Tuning a minibinder against a Lachnospiraceae PH domain-containing protein

Our starting design was a helical minibinder of 73 residues, sitting against the strands and loops of a PH domain-containing protein from unclassified Lachnospiraceae.

The target sequence, possibly one domain of that protein: MAWKCIVTDDPITDVKEDRKGAVRVEQYKISSQAIYFNGQYLPFTSIKDVQVHESSFTPGMSCGKGIPVFKLRIDYGADKPLVLMVEKEKNVQKIMEMIGR

The starting binder: SERRRILRMLRRILRALGLDDDRYIAFFYRNPDMSANEFKQKVFILVQELRRMGRRRPRVQRLASELERVLEQ

Backbone model:
């Protein structure tokens, strides 16, 4: 399966090699140049801004208890930001550090 | 479809834990605007919670691992 860049201006020439060097952070892989998610990738050079918001997610629960999550809203120049859900605050910090924020 | 496959695999984990699988699956149908990325991310997060519920149950761990591989591909 081929990984697809979500922007036109893709600086990565060898995606397989780049992804091999990536570190896993929860459900994502993050290289020195890109974030890999769901068969797609976003190069860091396309990132305009990143905002972190706290939220929760409540599947199948009737009592209102939720699974706490962080949402990274990544502006990369598109009409809608890329939203990545991250469970642990330490992993938010790691992702932000790896993307230079 | 890929979503139906993922939800079918999720049901197996839920049933193995004795949970109300129909209630959990209905959550994913209540929001028709959910993108493919959001769907997979929420399923992944839910699977981590189910792993915690079933940390001493090898079948739950195997089923969760199978679904995680599908979510990553």
């Amino acid at each position: 399966m081929a990984w697809k860049c979500i922007v036109t201006d893709d600086p990565i020439t060898d995606v397989k090699e780049d992804r091999k060097g990536a570190v896993r952070v929860e459900q994502y892989k993050i290289s020195s140049q890109a974030i890999y998610f769901n068969g797609q990738y976003l190069p860091f050079t396309s990132i305009k801004d990143v905002q972190v918001h706290e939220s929760s997610f409540t599947p199948g629960m009737s009592c209102g208890k939720g699974i706490p999550v962080f949402k990274l809203r990544i502006d990369y120049g598109a009409d809608k930001p890329l939203v990545l859900m991250v469970e642990k605050e330490k992993n938010v910090q790691k992702i932000m550090e790896m993307i230079g924020r | 479809s890929e979503r139906r496959r993922i939800l079918r695999m999720l049901r197996r984990i839920l049933r193995a834990l004795g949970l109300d699988d129909d209630r959990y699956i209905a959550f994913f149908y209540r929001n028709p605007d959910m993108s493919a990325n959001e769907f997979k991310q929420k399923v992944f997060i839910l699977v981590q919670e189910l792993r915690r519920m079933g940390r001493r149950r090898p079948r739950v761990q195997r089923l969760a691992s199978e679904l995680e591989r599908v979510l990553e591909q």

The binder's third helix made most of the contacts. Its N37, K40, Q41 and F44 faced a largely polar region around target Q27, Y28 and N38, while its K42, I45 and L46 met a hydrophobic patch including target F57, V69 and M85. The second helix leaned on the loop around target P59, and the fourth reached target R24. All structures and binding effects here were computed, and none was tested experimentally.

1. We began with K42R/R52Y. Both sites lay in helix 3, where K42 rested against target F57 and M85, and R52 formed a salt bridge with target E87. Benchmarked against the starting design, our first incumbent, this mutant ranked far lower for predicted binding. It could not be placed reliably on the target. Losing the salt bridge or crowding the patch with arginine might have been responsible, but neither substitution was tried alone.

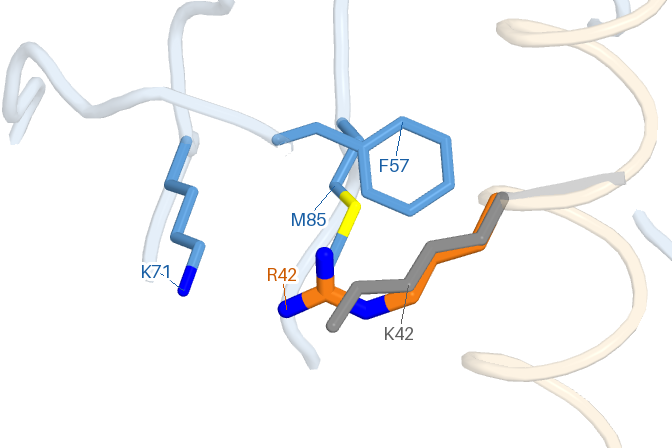
Binder K42R, with the old side chain in gray, the new one in orange, and target F57, K71 and M85 in blue. The close-ups each come from a single predicted structure, whose polar contacts are dashed; some don't hold up in repeat predictions, and the text doesn't count them.

2. Next came K42L, replacing that same lysine beside target F57 and M85. Incorporating it was predicted to leave affinity about the same, so the incumbent stayed. Leucine touched the same residues, and binder N37 gained a backbone hydrogen bond to target N38. Presumably the hydrocarbon stem of lysine had already been doing much of what leucine could do.

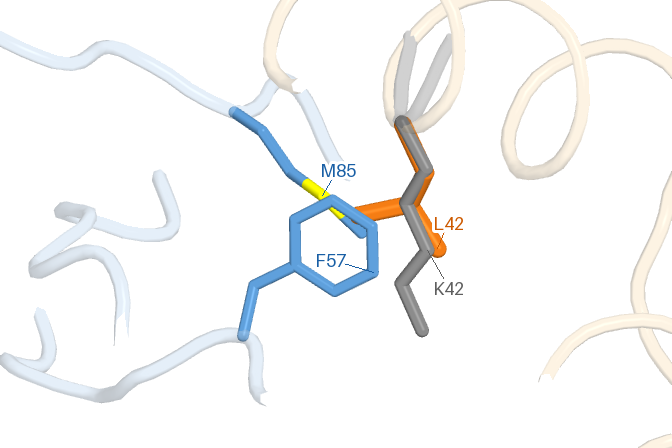
Binder K42L beside target F57 and M85.

3. K42E/E72Q put an acid next to target F57 and M85 and neutralized the helix 4 glutamate that paired with target R24. Versus the incumbent, the prediction was much weaker binding. No dependable arrangement of the complex emerged. A carboxylate on a hydrophobic surface and a broken salt bridge were both plausible costs, and we could not separate them.

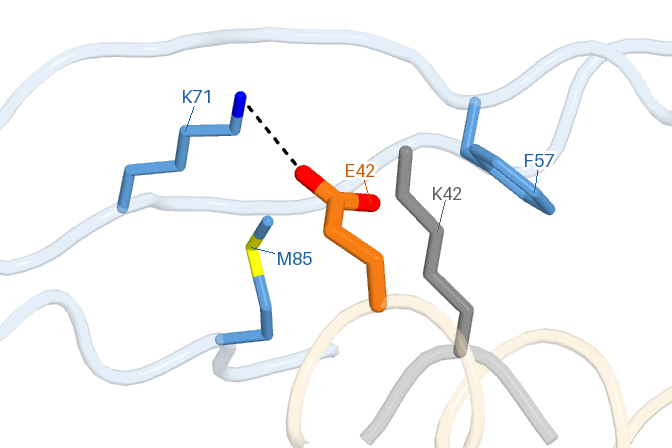
Binder K42E with target F57, K71 and M85.

4. S35P changed a loop serine just ahead of helix 3 that had no lasting contact with the target. On a quick look at the prediction, it seemed to help binding, and this mutant became the incumbent. Proline made no steady contact either, but binder Q41 and L71 gained hydrogen bonds to target N38, and binder E72 gained a backbone bond with target G39. Some contacts went, including the bond from binder N37 to target N38. Proline restricts the backbone, so it may have steadied the loop and adjusted how the helices sat.

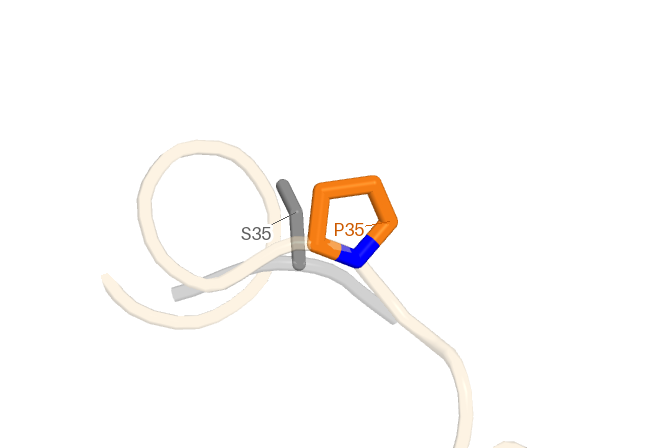
Binder S35P, with no target residue near enough to be drawn.

5. F28Y/K42L added a hydroxyl to a helix 2 phenylalanine with no steady target contact, and again replaced the lysine lying on target F57 and M85. Set against the incumbent, it ranked higher for predicted binding, and both substitutions were carried forward. Y28 just grazed target F57, L42 kept the lysine's partners, and binder N37 and E38 picked up contacts with target V83. The earlier tie for K42L hinted at a role for tyrosine, but that tie predated S35P, so the credit belonged to the pair.

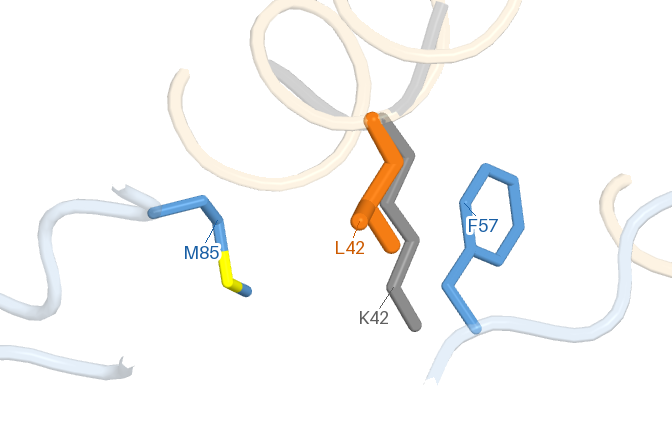
Binder K42L, from the F28Y/K42L mutant, with target F57 and M85.

6. F44W enlarged the helix 3 ring that lay against target Q27. Incorporating it was predicted to boost affinity, making this mutant the incumbent. Tryptophan covered target E26 as well as Q27, and binder I45 exchanged contact with target I67 for M85. The broader ring probably suited this spot because it could lie across the carbon portions of both polar residues.

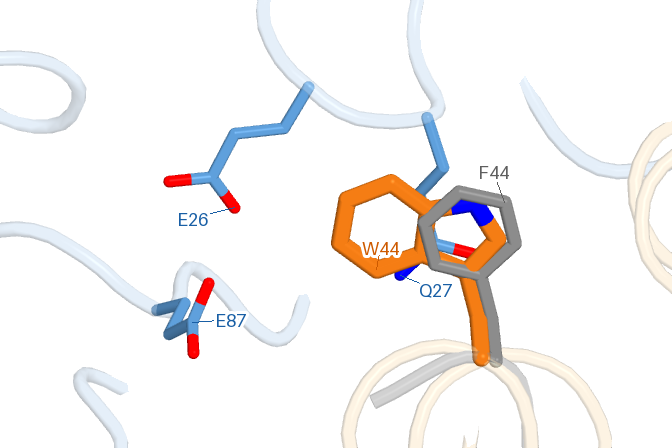
Binder F44W with target E26, Q27 and E87.

7. R23E reversed a charge in helix 2, where arginine touched target G60. Versus the incumbent, modeled binding was equivalent, and the substitution was not kept. Glutamate contacted target M61 and hydrogen-bonded to its backbone, while binder F27 gained contact with target P59. Trading one loop contact for another apparently brought little net benefit.

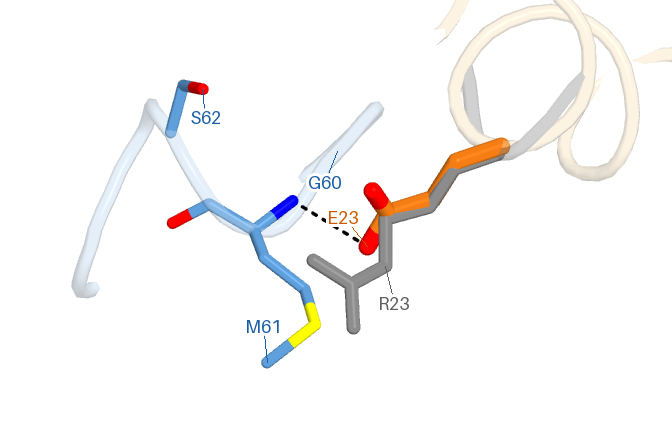
Binder R23E near target G60, M61 and S62.

8. E38I replaced a helix 3 glutamate that rested on target V83 and M85. In the prediction, it seemed to hurt binding. Isoleucine kept both hydrophobic neighbors, but binder Q41 lost its contacts with target Q27 and its hydrogen bond to target Y28, bonding to target E26 instead. A reasonable local match may therefore have disturbed the polar network one helical turn away.

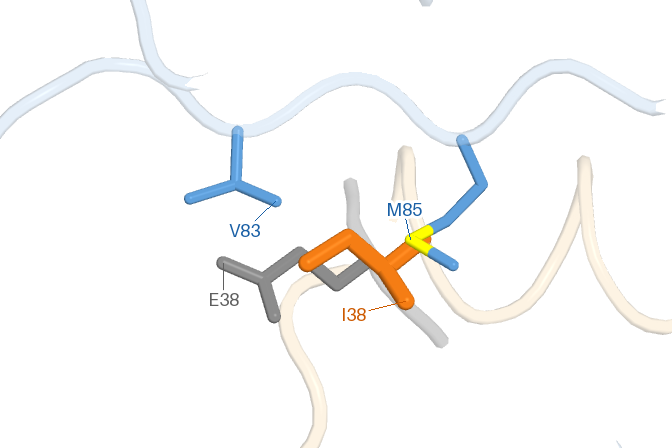
Binder E38I beside target V83 and M85.

9. E49V changed a glutamate farther along helix 3, in contact with target I67. Benchmarked against the incumbent, it ranked about equally for predicted binding and was set aside. Valine still met target I67, and binder L42 and I45 gained contacts, while binder L46 lost target F57. The negative charge at position 49 appeared dispensable.

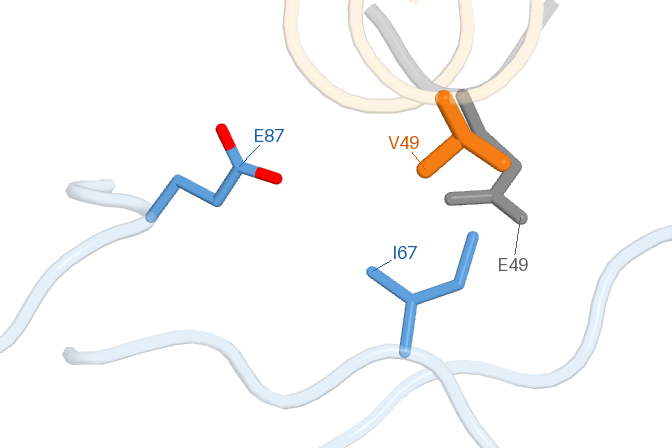
Binder E49V with target I67 and E87.

10. W44L exchanged the tryptophan spanning target E26 and Q27 for a branched aliphatic side chain. Incorporating it was predicted to reduce affinity sharply. Leucine reached only target Q27. Binder I45 shifted from target V69 and M85 toward F57, I67 and E87, and binder L71 lost its backbone bond to target N38. The ring may thus have helped seat the neighboring residues as well as covering surface itself.

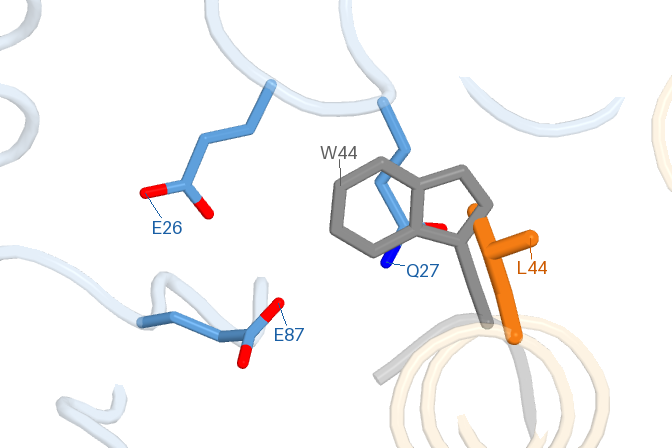
Binder W44L with target E26, Q27 and E87.

11. Q73N shortened the binder's terminal residue, which touched target M1 and shared a backbone hydrogen bond with target G39. Compared with the incumbent, computed binding was equivalent, so nothing was carried forward. Asparagine kept the contact with target M1 but lost the bond, suggesting that this particular bond contributed little.

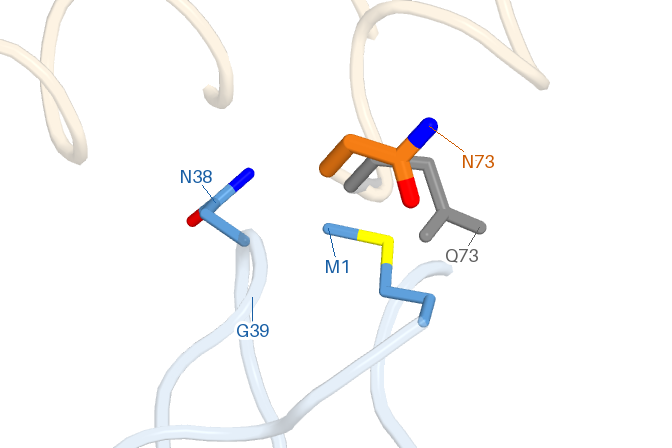
Binder Q73N near target M1, N38 and G39.

12. E38Y/E72Q altered two helices. E38 had lain on target V83 and M85, while E72 held the salt bridge to target R24 and a backbone bond with target G39. The modeled verdict was that the pair seemed to hurt binding badly. Y38 retained only target M85, and Q72 gave up both interactions, instead touching target R24 and Q27 and bonding to the backbone of target E26. Helix 2 also rearranged its loop contacts. Either the added bulk or the missing charge could have been costly.

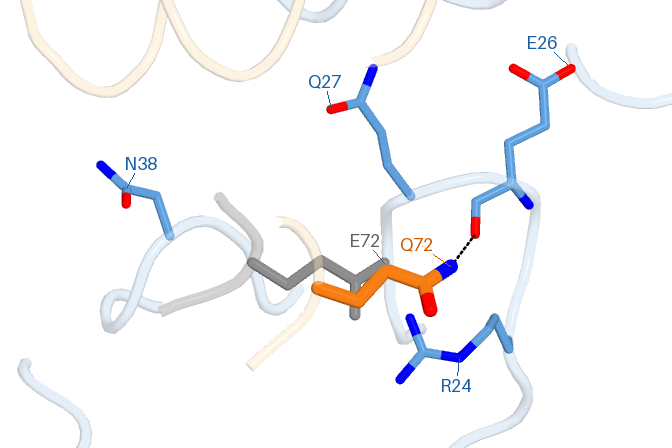
Binder E72Q with target R24, E26, Q27 and N38.

13. I45F introduced a ring in the middle of helix 3, where isoleucine nestled against target V69 and M85. Against the incumbent, this mutant ranked far lower for predicted binding. Phenylalanine kept those partners and added target V86, but binder R23, Q41 and L46 lost contact with target G60, M85 and F57, respectively. The ring was probably too large to fit without displacing other parts of the binder.

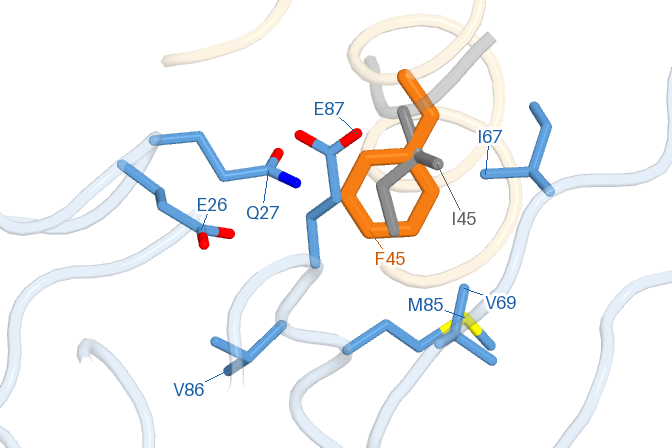
Binder I45F among target residues including I67, V69, M85 and V86.

14. L42I swapped the leucine on target F57 and M85 for its isomer. Incorporating it was expected to reduce affinity. Isoleucine had the same partners, although binder N37 and E38 lost their hold on target V83, and binder Y24 lost target G60. Lysine and leucine, which had tied here, both lack a branch at the beta carbon, so branching that close to the backbone may have nudged the helix.

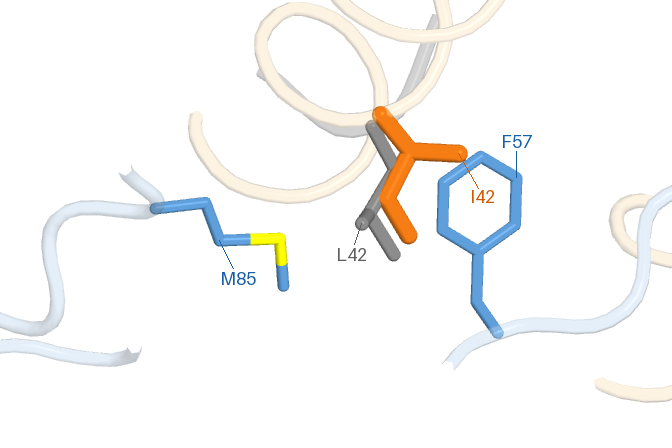
Binder L42I beside target F57 and M85.

15. W44A cut the ring over target E26 and Q27 back to a methyl group. Versus the incumbent, predicted binding was weaker. Alanine only brushed target Q27, and binder R23 lost target G60, consistent with a need for broad coverage at position 44. Yet the penalty was smaller than with leucine, so size alone could not explain it. Perhaps it mattered that binder I45 stayed on target V69 and M85 this time.

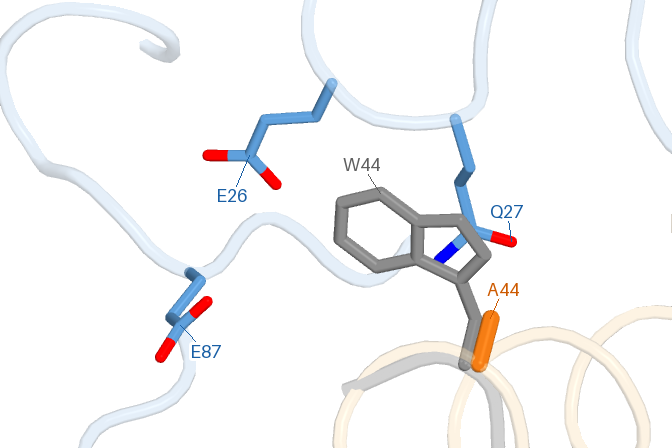
Binder W44A with target E26, Q27 and E87.

16. R23E/L46F combined the charge reversal beside target G60 with a larger residue in helix 3, where leucine touched target F57 and P59. As modeled, the pair seemed binding-neutral, and the incumbent stood. E23 contacted target G60 and M61 and bonded to the backbones of target M61 and S62, while F46 kept the leucine's partners. Since R23E alone had also tied, position 46 appeared to accept a ring without profiting from it.

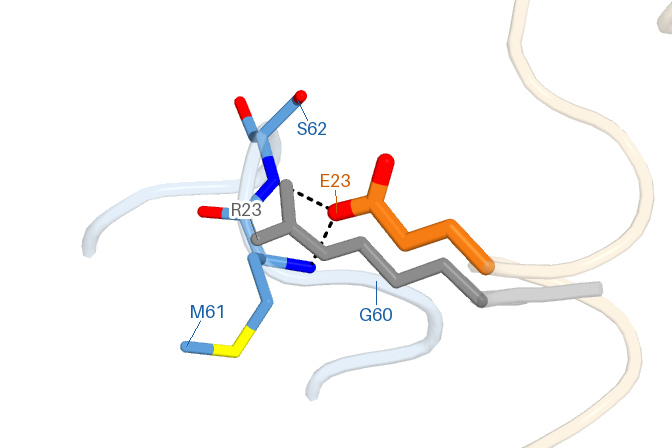
Binder R23E, from the R23E/L46F mutant, with target G60, M61 and S62.

17. Q73L made the terminal residue hydrophobic, where glutamine touched target M1 and bonded through its backbone to target G39. Benchmarked against the incumbent, it ranked about equally for computed binding and was not adopted. Leucine preserved both interactions. Together with the asparagine result, this suggested that the terminal side chain mattered little.

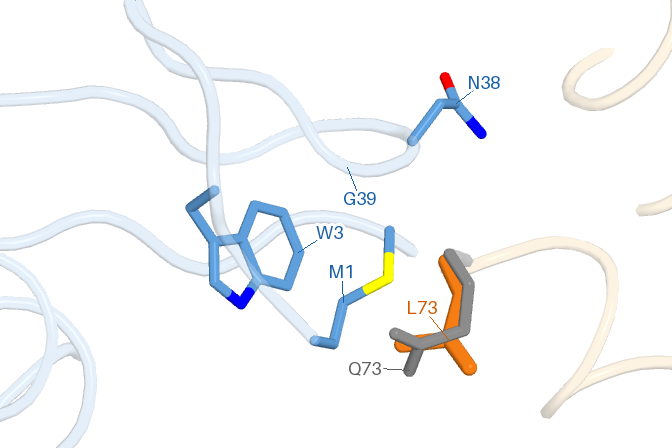
Binder Q73L near target M1, W3, N38 and G39.

18. L46I moved the branch point of the side chain lying on target F57 and P59. Incorporating it was not predicted to alter affinity appreciably, and leucine stayed. Isoleucine held both contacts, while helix 2 traded some packing for backbone hydrogen bonds with target P59 and G60. Position 46 seemed more forgiving than position 42, where the same swap had carried a cost.

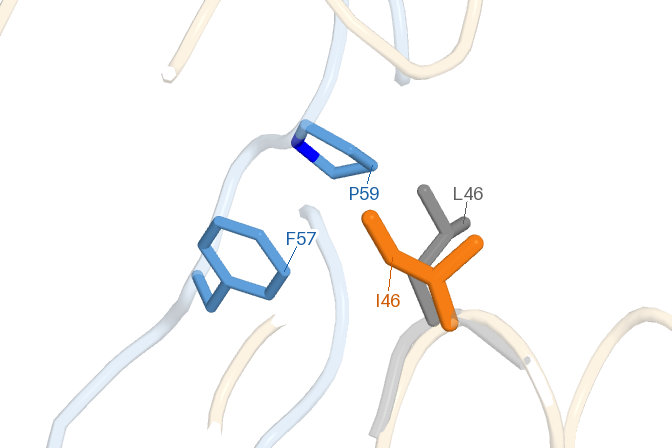
Binder L46I beside target F57 and P59.

19. Q41E/L71S changed helices 3 and 4. Q41 had been lodged among target Q27, Y28, L84 and M85, with hydrogen bonds to target Q27, Y28, N38 and the M85 backbone, while L71 bonded through its backbone to target N38. Versus the incumbent, predicted binding was far weaker. The mutant had no reliable placement on the target. Glutamate cannot donate hydrogen bonds as glutamine does and may have buried a charge, while serine may have loosened helix 4, but neither effect was isolated.

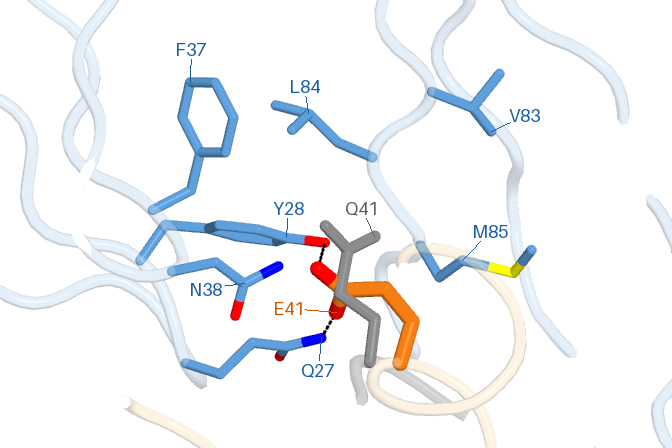
Binder Q41E among target residues including Q27, Y28, N38 and M85.

The best design overall was therefore mutant 6, carrying S35P/F28Y/K42L/F44W. It ranked far above the starting design for predicted binding, and its interface was modeled with confidence.

Its sequence: SERRRILRMLRRILRALGLDDDRYIAFYYRNPDMPANEFKQLVWILVQELRRMGRRRPRVQRLASELERVLEQ

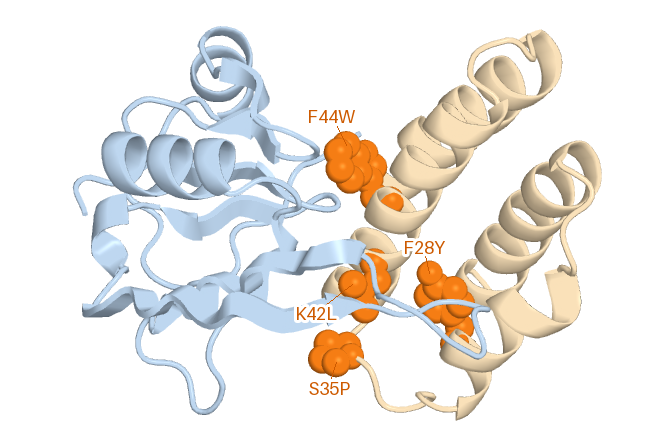
The whole final complex, with the target in pale blue, the binder in pale orange and the side chains that differ from the start as orange spheres.

So what did this target want from a binder? The predictions favored an interface carried by helix 3, with a broad aromatic ring at binder position 44, best of all tryptophan, over target E26 and Q27. On the hydrophobic patch they favored moderate bulk: isoleucine at binder position 45 against target V69 and M85, and leucine at 42 against target F57 and M85, although lysine did as well in the direct comparison. Proline at binder position 35 helped without steady target contact, and tyrosine at 28 was supported only as part of a pair.

The favored design also kept binder Q41 in its hydrogen-bond network, binder E38 on target V83 and M85, and the salt bridges from binder R52 and E72 to target E87 and R24. The evidence for Q41 and those bridges came only from double mutants. Binder positions 23, 46, 49 and 73 tolerated the substitutions tried, with no predicted gain.

The predictions argued against removing the ring at binder position 44, putting phenylalanine at 45, or using isoleucine at 38 or 42. Less conclusively, they also disfavored arginine or glutamate at 42, tyrosine at 38 and an acid at 41. Throughout, they tended to favor side chains that fitted their own site while leaving their neighbors well seated.